# Swapping residues in a nanobody against a YceI-like protein

A phenylalanine on a β-strand is the landmark of this site, an aromatic ring beside a stretch of aliphatic and glycine residues bordered by charges. The target is a lipid/polyisoprenoid-binding YceI-like domain-containing protein from a Flavobacteriaceae bacterium, and the binder is a 112-residue nanobody.

Target sequence: MKKTLLFTLLISVNLCSQEFWEIDSNSSFIKYSGNHFLHNWDAQNDEISGLLNIENGTIDNVGVIAKVKDFNSGNSSLDSNAMRVVEALQYPNVIFRSSLIEQNDDRVYLEGVLEFHGIKQNLKVEGKIESLEDQIKINMDFIIKLSDFEIKRPSLLFRKVEDEILVEINLNFDPA

Starting nanobody: EVQLVESGGGLVQAGGSLRLSCVASGITISKAITAWYRQPPGNERDWVATIYGDDTQYADSVKGRFTVSRDNAKNTLYLQMNSLEPEDTATYYCWDLLRDIWGQGTLVTVSS

The two are predicted to dock like this:
């Protein structure tokens, strides 16, 4: 064998810096808040799955998935009605996938696609990020509109639920 | 470049079994969030199952009949389909969440 195989050793290796980090579901949540003339409510999901990709020391992309059924308002009738309204049997997942991530000190800007109720919508959000040796924390607040996801807004006492839903995201990532 | 290639589809009798494979290149399947979707003829793609680490999730229509798994050494995702019904007839796709990459699909036809 000639020395031609040595070229492969030089190329392969430690020059590709790609790391994956996983959501810690025990410390992560997504919370939404809805409003109606007579009643406000919130629901929280603590069963979040997700992956964060770091390439050459910078966050390259993020993917997050959660089940609609895992949102809990503390009211089983409300949760059951919410699942029917968003057709959770047919569209059981809420999925976000980033297309652009920009970090500036403790701030992060995300662009990506949110899929909910079988509808994909572009999402542009800003939040806070904290990078520690063994943890990355991302916190964001933003608004979505139910009409953008083709959800028929339910009525109570002849008044519809407000179209705007406030979403609060708290995600903790650990090295995979 | 990331590639997902499905195989294992075919014609099967109702009540039968099939195992689908999705071979990945350009990603490490053990660290990915991946899913199986299916598209019945003339219909939209429907979610079937997701695997991430040891966590698996299934659509209600396939719970107890389908099992998703992977072989890390072969960088391959599997879908074991048992007790097949004619309504399971579809083109089955594997999908990588982070990169939004789909395979070409493999057709499963379940005859009555």
């Amino acid at each position: 064998m000639k020395k031609t195989l040595l070229f492969t050793l030089l190329i392969s290796v430690n020059l590709c810096s790609q790391e994956f980090w996983e959501i810690d579901s025990n410390s992560s949540f997504i919370k939404y808040s809805g409003n109606h003339f007579l009643h406000n409510w919130d629901a929280q999901n603590d069963e979040i799955s997700g992956l964060l990709n770091i390439e050459n020391g910078t966050i390259d992309n993020v993917g997050v998935i959660a089940k609609v059924k895992d949102f809990n308002s503390g009211n089983s009738s409300l949760d059951s009605n919410a699942m029917r309204v968003v057709e959770a049997l047919q569209y059981p997942n809420v999925i976000f996938r980033s297309s652009l991530i920009e970090q500036n000190d403790d701030r992060v800007y995300l662009e990506g696609v949110l899929e909910f109720h079988g509808i994909k919508q572009n999402l542009k959000v800003e939040g806070k990020i904290e990078s520690l040796e063994d943890q990355i924390k991302i916190n964001m607040d933003f608004i979505i509109k139910l009409s953008d996801f083709e959800i028929k807004r339910p009525s109570l006492l002849f008044r519809k639920v407000e179209d705007e839903i406030l979403v609060e995201i708290n995600l903790n990532f650990d090295p995979a | 470049e990331v590639q997902l290639v499905e195989s294992g589809g075919g014609l099967v009798q109702a009540g039968g079994s099939l195992r689908l494979s999705c071979v990945a290149s350009g990603i490490t399947i053990s660290k990915a969030i991946t899913a199986w979707y299916r598209q019945p003829p003339g219909n939209e793609r429907d979610w079937v199952a997701t695997i991430y680490g040891d966590d698996t999730q299934y659509a209600d229509s396939v719970k107890g009949r389908f099992t998703v798994s992977r072989d890390n050494a072969k960088n391959t995702l599997y879908l074991q389909m048992n007790s097949l019904e004619p309504e399971d007839t579809a083109t089955y796709y594997c999908w990588d969440l982070l990169r939004d990459i789909w395979g070409q699909g493999t057709l499963v036809t379940v005859s009555s």

All structures and binding effects here are computed rather than measured. Numbering runs sequentially along each chain and follows no antibody scheme. Each mutant carries one nanobody swap and is compared with the current lead, the best design so far.

## p.Ala32Gly

Ala32 in CDR1 only grazes the target's Leu51. Removing its methyl group is predicted to be harmless but brings no gain, so the starting design remains the current lead. Glycine grazes the same leucine, and although the binder's Tyr52 loses its hydrogen bond to target Glu22, the methyl seems to contribute little overall.

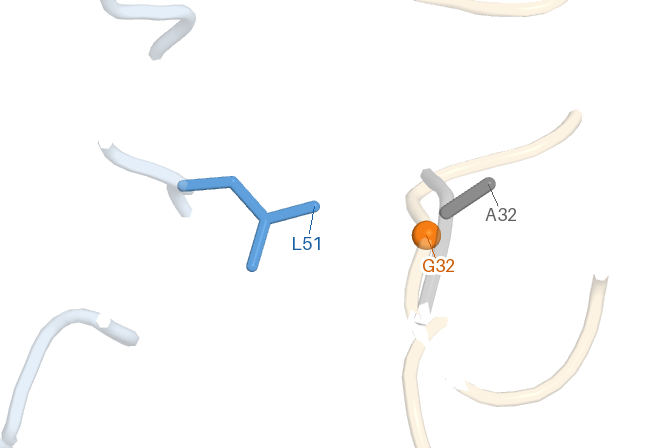
The p.Ala32Gly swap beside target Leu51, with the old side chain gray, the new one orange and target residues blue. In every panel, a dashed line is a polar contact in that particular model; some don't hold up in repeat predictions, and the text doesn't count them.

## p.Gly53Lys

Gly53 in CDR2 has no lasting contact with the target. With lysine here, the mutant ranks better and becomes the current lead. Lys53 forms a salt bridge with target Glu22, and the binder's Leu98 gains a backbone hydrogen bond to target Asn61. The likely benefit is that an idle position now supplies a complementary charge.

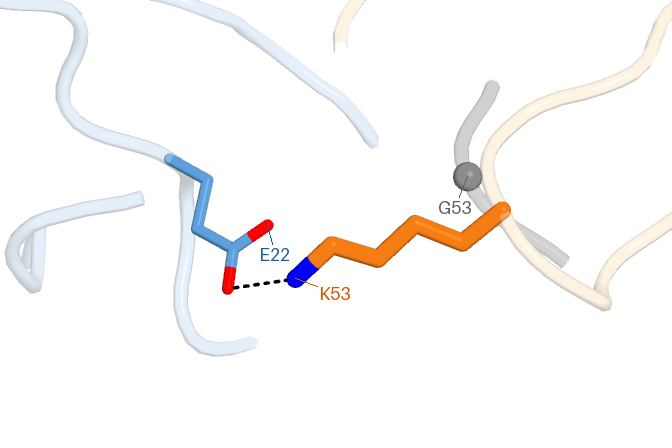
The p.Gly53Lys swap with target Glu22.

## p.Ile33Trp

Ile33 in CDR1 lies against the target's Ser49, Gly50 and Leu51. Predicted affinity falls sharply with tryptophan, and the mutant cannot be placed reliably on the target. A glycine in a strand lets a partner approach closely, so there is probably too little room for an indole ring.

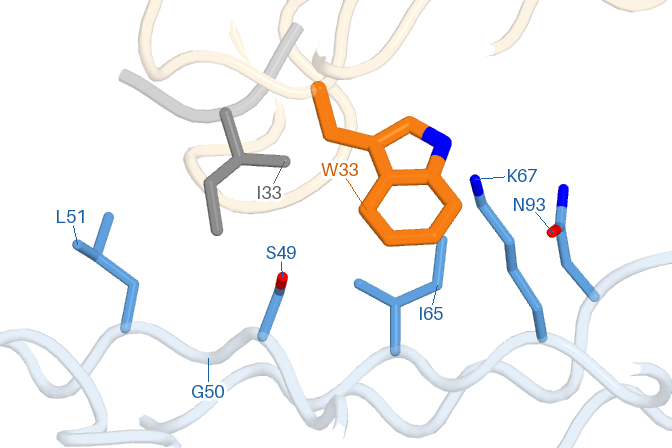
The p.Ile33Trp swap among target Ser49, Gly50, Leu51 and Ile65.

## p.Ala32Val

This swap enlarges Ala32, which still just brushes target Leu51. It is predicted to be helpful, and Val32 joins Lys53 in the current lead. The valine packs against target Phe20, as does the binder's neighboring Lys31. Its branched side chain plausibly reaches aromatic surface that neither alanine nor glycine can cover.

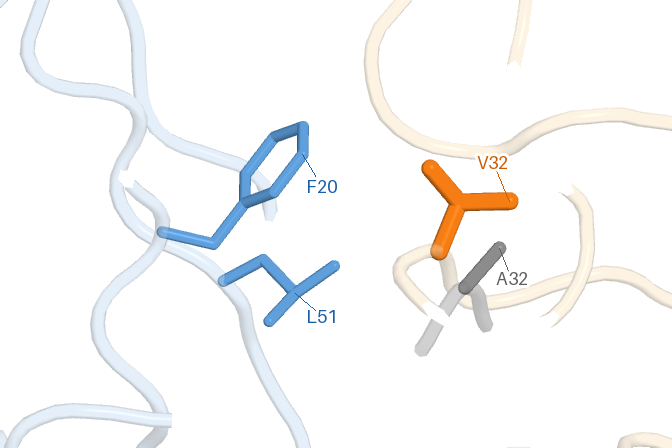
The p.Ala32Val swap with target Phe20 and Leu51.

## p.Ile33Arg

Arginine replaces the CDR1 isoleucine that rests on target Ser49, Gly50 and Leu51. The mutant ranks far worse, and no dependable binding arrangement emerges. Like tryptophan, arginine may be too large for this close contact, and burying its charge would add a further cost.

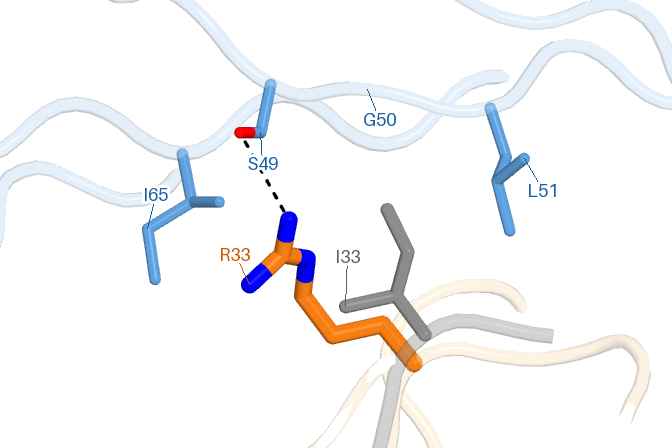
The p.Ile33Arg swap near target Ser49, Gly50, Leu51 and Ile65.

## p.Gln57Arg

Gln57 in CDR2 leans on the target's Lys67. Arginine is predicted to be very harmful here and leaves the nanobody's placement uncertain. Charge repulsion is a reasonable guess, since a neutral amide can sit beside lysine more comfortably than another positive group can.

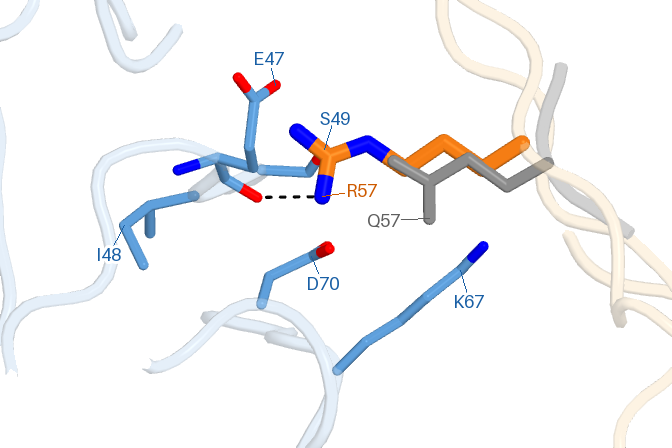
The p.Gln57Arg swap with target Glu47, Ser49, Lys67 and Asp70.

## p.Arg99Ile

Arg99 in CDR3 makes only glancing contact with target Gln18, Asn53 and Arg97. With isoleucine, predicted affinity falls steeply, and no convincing complex appears. Such faint contacts do not explain so large a loss. Perhaps a wholly hydrophobic side chain suits these polar surroundings poorly or changes the loop's shape.

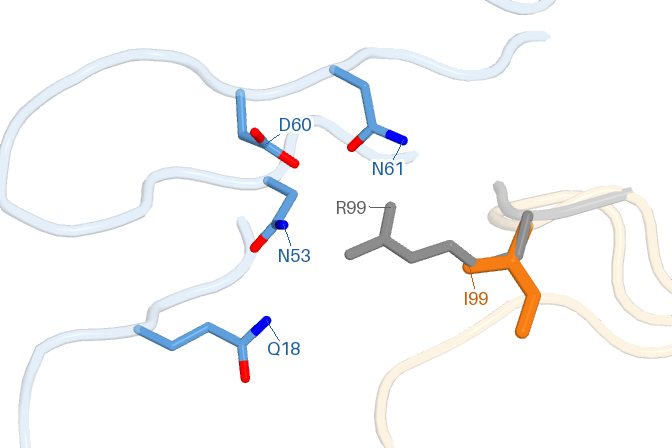
The p.Arg99Ile swap, overlaid on the earlier design's pose, near target Gln18, Asn53, Asp60 and Asn61.

## p.Leu98Val

Leu98 in CDR3 nestles among target Phe20, Leu51, Asn61 and Val62, with a backbone hydrogen bond to that asparagine. The valine mutant ranks much worse and has no well-defined bound position. Valine is shorter and branches closer to the backbone, so it probably cannot fill the space as leucine does.

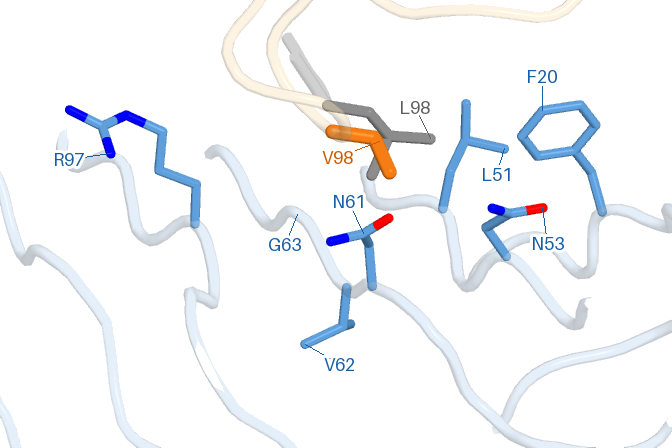
The p.Leu98Val swap among target Phe20, Leu51, Asn61 and Val62.

## p.Asp100Leu

Asp100 in CDR3 sits against the target's Arg97 and forms a salt bridge with it. Swapping in leucine is predicted to be severely harmful, and the modelled complex becomes unreliable. Leucine has roughly the shape of aspartate without the charge, which points to the missing ion pair as the cause.

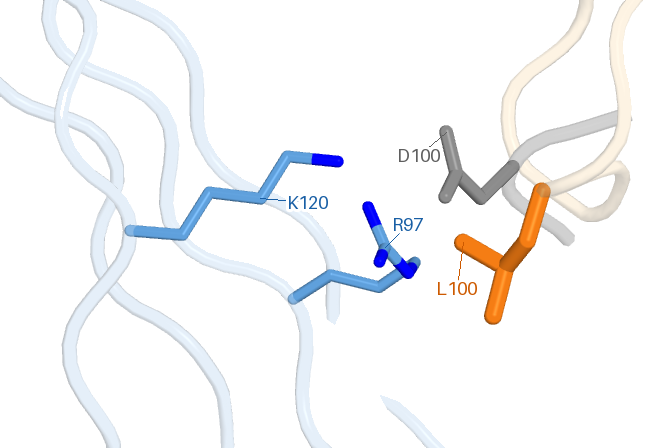
The p.Asp100Leu swap, overlaid on the earlier design's pose, with target Arg97 and Lys120.

## p.Tyr52Val

Tyr52 in CDR2 covers target Glu22 and Leu51 and hydrogen-bonds to the glutamate. Predicted affinity falls a long way with valine, which merely skims target Ser49, Gly50 and Leu51.

The binder's Leu97 gains contact with target Ile95, but its Val32 leaves target Phe20. Hydrogen bonds from binder Glu44 to target Tyr91 and from the binder's Leu98 backbone to target Asn61 also disappear. The tyrosine's reach may therefore help seat the whole nanobody.

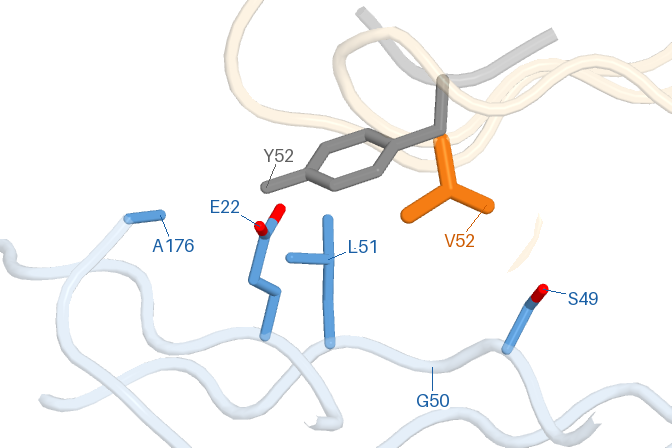
The p.Tyr52Val swap with target Glu22, Ser49, Gly50 and Leu51.

## p.Leu98Phe

An aromatic ring replaces the CDR3 leucine that contacts target Phe20, Leu51, Asn61 and Val62. This mutant ranks far worse than the current lead. Phe98 reaches target Gly63 but gives up Phe20 and the backbone hydrogen bond to Asn61. The binder's Val32 and Trp47 also lose target Phe20 and Asn93, respectively, suggesting that the extra bulk shifts the interface.

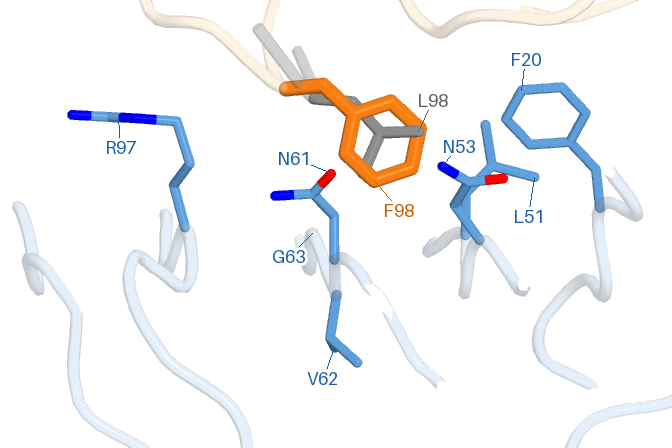
The p.Leu98Phe swap among target Phe20, Leu51, Asn61, Val62 and Gly63.

## p.Leu97Tyr

Leu97 in CDR3 lies over the target's Gly63 and Ile65. Tyrosine is predicted to be strongly harmful, with no trustworthy placement of the nanobody. The shallow hollow above the glycine may accept leucine while excluding a longer ring with a polar tip.

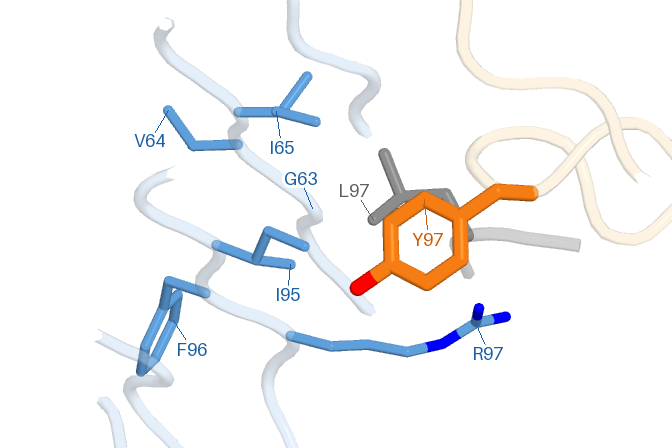
The p.Leu97Tyr swap near target Gly63, Ile65, Ile95 and Arg97.

## p.Arg99Thr

Threonine takes the place of Arg99, the CDR3 residue that lightly touches target Gln18, Asn53 and Arg97. Predicted affinity rises, and Thr99 is carried forward with Val32 and Lys53. It only brushes target Arg97, so new contacts do not account for the gain. Removing a positive charge near that arginine might help, but isoleucine removes it too. Threonine's smaller size and hydroxyl group presumably make the difference.

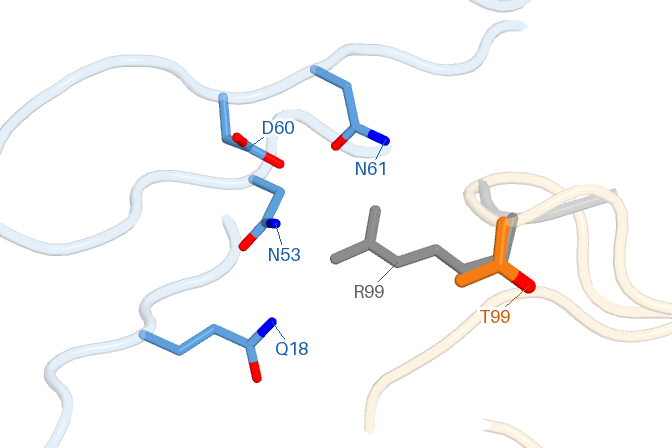
The p.Arg99Thr swap near target Gln18, Asn53, Asp60 and Asn61.

## p.Thr50Leu

Thr50 in CDR2 just reaches the target's Ile65. With leucine, the mutant ranks much worse, even though Leu50 now packs against that isoleucine.

Binder Val32, Tyr52 and Asp55 gain contacts with target Leu51, Ser49 and Lys67, respectively, the last a salt bridge. However, binder Lys31 and Val32 both leave target Phe20, and binder Ile33 leaves target Gly50. The larger side chain seems to trade valuable contacts for poorer ones.

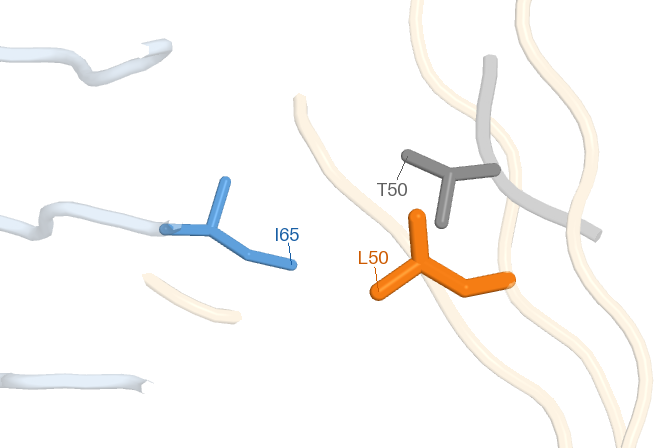
The p.Thr50Leu swap beside target Ile65.

## p.Leu97Gln

In the current lead, CDR3's Leu97 rests on target Gly63. Glutamine makes predicted affinity fall heavily, and the bound arrangement is left in doubt. An amide pressed against the strand would probably shed water without finding replacement hydrogen bonds. Together with the tyrosine result, this suggests a need for a compact, nonpolar side chain.

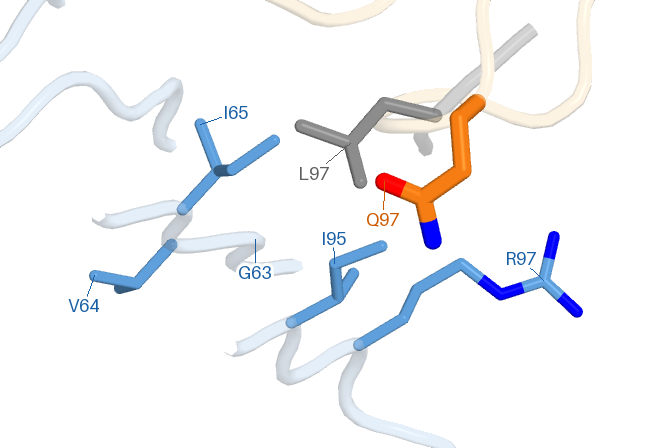
The p.Leu97Gln swap with target Gly63, Ile65, Ile95 and Arg97.

## p.Leu98Glu

This swap puts a carboxylate where Leu98 meets target Phe20, Leu51, Asn61 and Val62. It is predicted to be highly harmful and yields no credible complex. The likely problem is the cost of burying a negative charge in a largely hydrophobic patch.

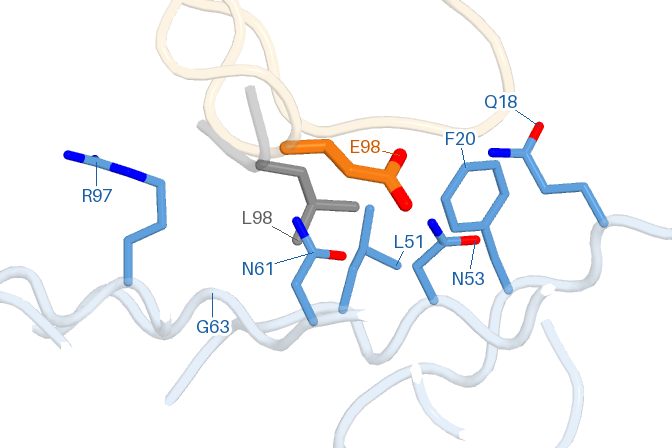
The p.Leu98Glu swap, overlaid on the earlier design's pose, among target Phe20, Leu51, Asn53 and Asn61.

## p.Leu98Ile

Isoleucine keeps the size of Leu98 but moves its branch point within the patch formed by target Phe20, Leu51, Asn61 and Val62. The mutant ranks far worse.

Ile98 retains those neighbors and adds target Leu52 and Asn53, yet loses the backbone hydrogen bond to Asn61. The binder's CDR1 contacts also change: Ile27 replaces Lys31 and Val32 on target Phe20, Val32 moves to target Leu51, and Ile33 exchanges that leucine for target Ile65. Leucine's exact shape appears to matter as well as its hydrophobicity.

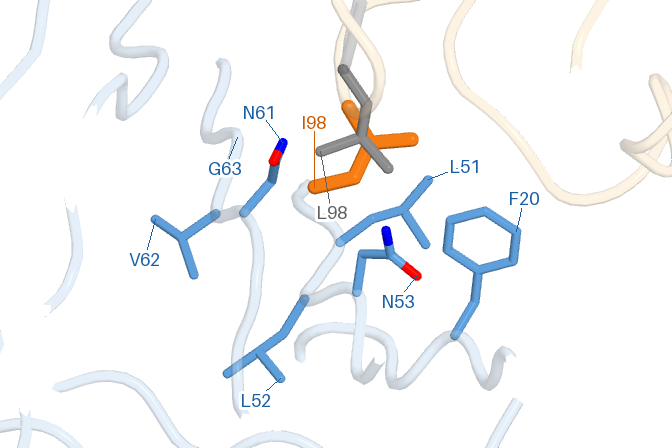
The p.Leu98Ile swap among target Phe20, Leu51, Leu52, Asn53, Asn61 and Val62.

## p.Asp100Ile

Isoleucine replaces the CDR3 aspartate that pairs with target Arg97. Predicted affinity falls drastically, and the nanobody has no reliable position on the target. Leucine behaves the same way despite its different branching, so the lost salt bridge is the simplest shared explanation.

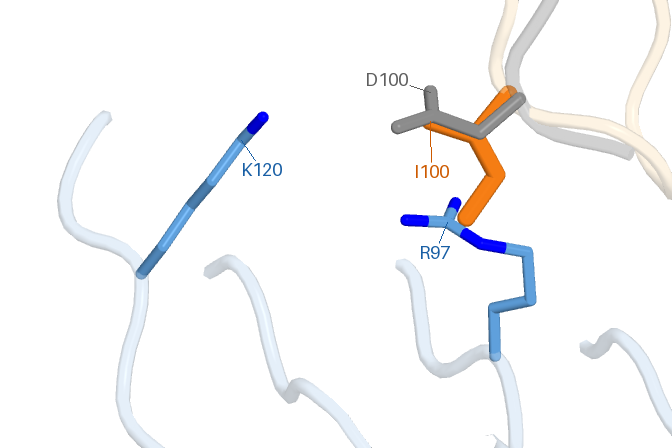
The p.Asp100Ile swap, overlaid on the earlier design's pose, with target Arg97 and Lys120.

## The design with p.Ala32Val, p.Gly53Lys and p.Arg99Thr

The best design overall combines these swaps. It ranks far better than the starting nanobody, and its interface is predicted with confidence.

Final nanobody: EVQLVESGGGLVQAGGSLRLSCVASGITISKVITAWYRQPPGNERDWVATIYKDDTQYADSVKGRFTVSRDNAKNTLYLQMNSLEPEDTATYYCWDLLTDIWGQGTLVTVSS

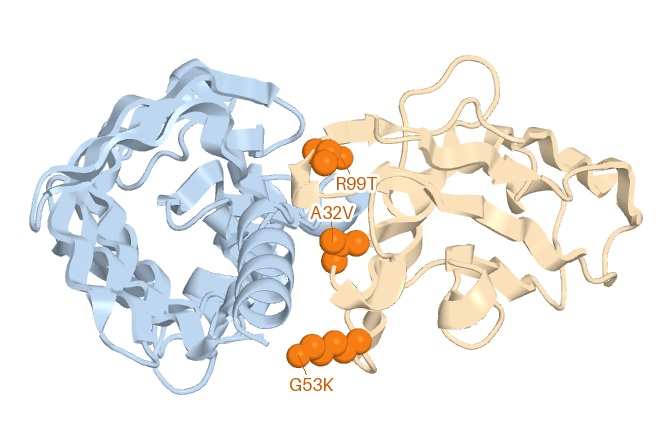
The whole final complex, with the target pale blue, the binder pale orange and the side chains that differ from the start as orange spheres.

## What this target wants from a binder

The predictions favor closely fitted aliphatic side chains across the target's strands. Binder Leu98 occupies the patch around target Phe20 and Leu51 while its backbone bonds to target Asn61. Binder Ile33 and Leu97 cover target Gly50 and Gly63, respectively, and a valine at binder position 32 adds packing on target Phe20.

Around this core, they favor complementary polar groups: binder Tyr52 and Lys53 for target Glu22, binder Asp100 for target Arg97, and the binder's neutral Gln57 beside target Lys67. Small, polar threonine is the best residue tried at binder position 99. The binder's Glu44, Trp47 and Trp95 also make modelled contacts, but no swap tests them.

The predictions argue against extra bulk at binder positions 33, 50 and 97, a polar residue at 97, arginine at 57, isoleucine at 99, shrinking Tyr52, and hydrophobic replacements for Asp100. They disfavor every tested substitute for Leu98, even its isomer. On this surface, new contacts are not expected to help when they come at the expense of the existing fit around target Phe20.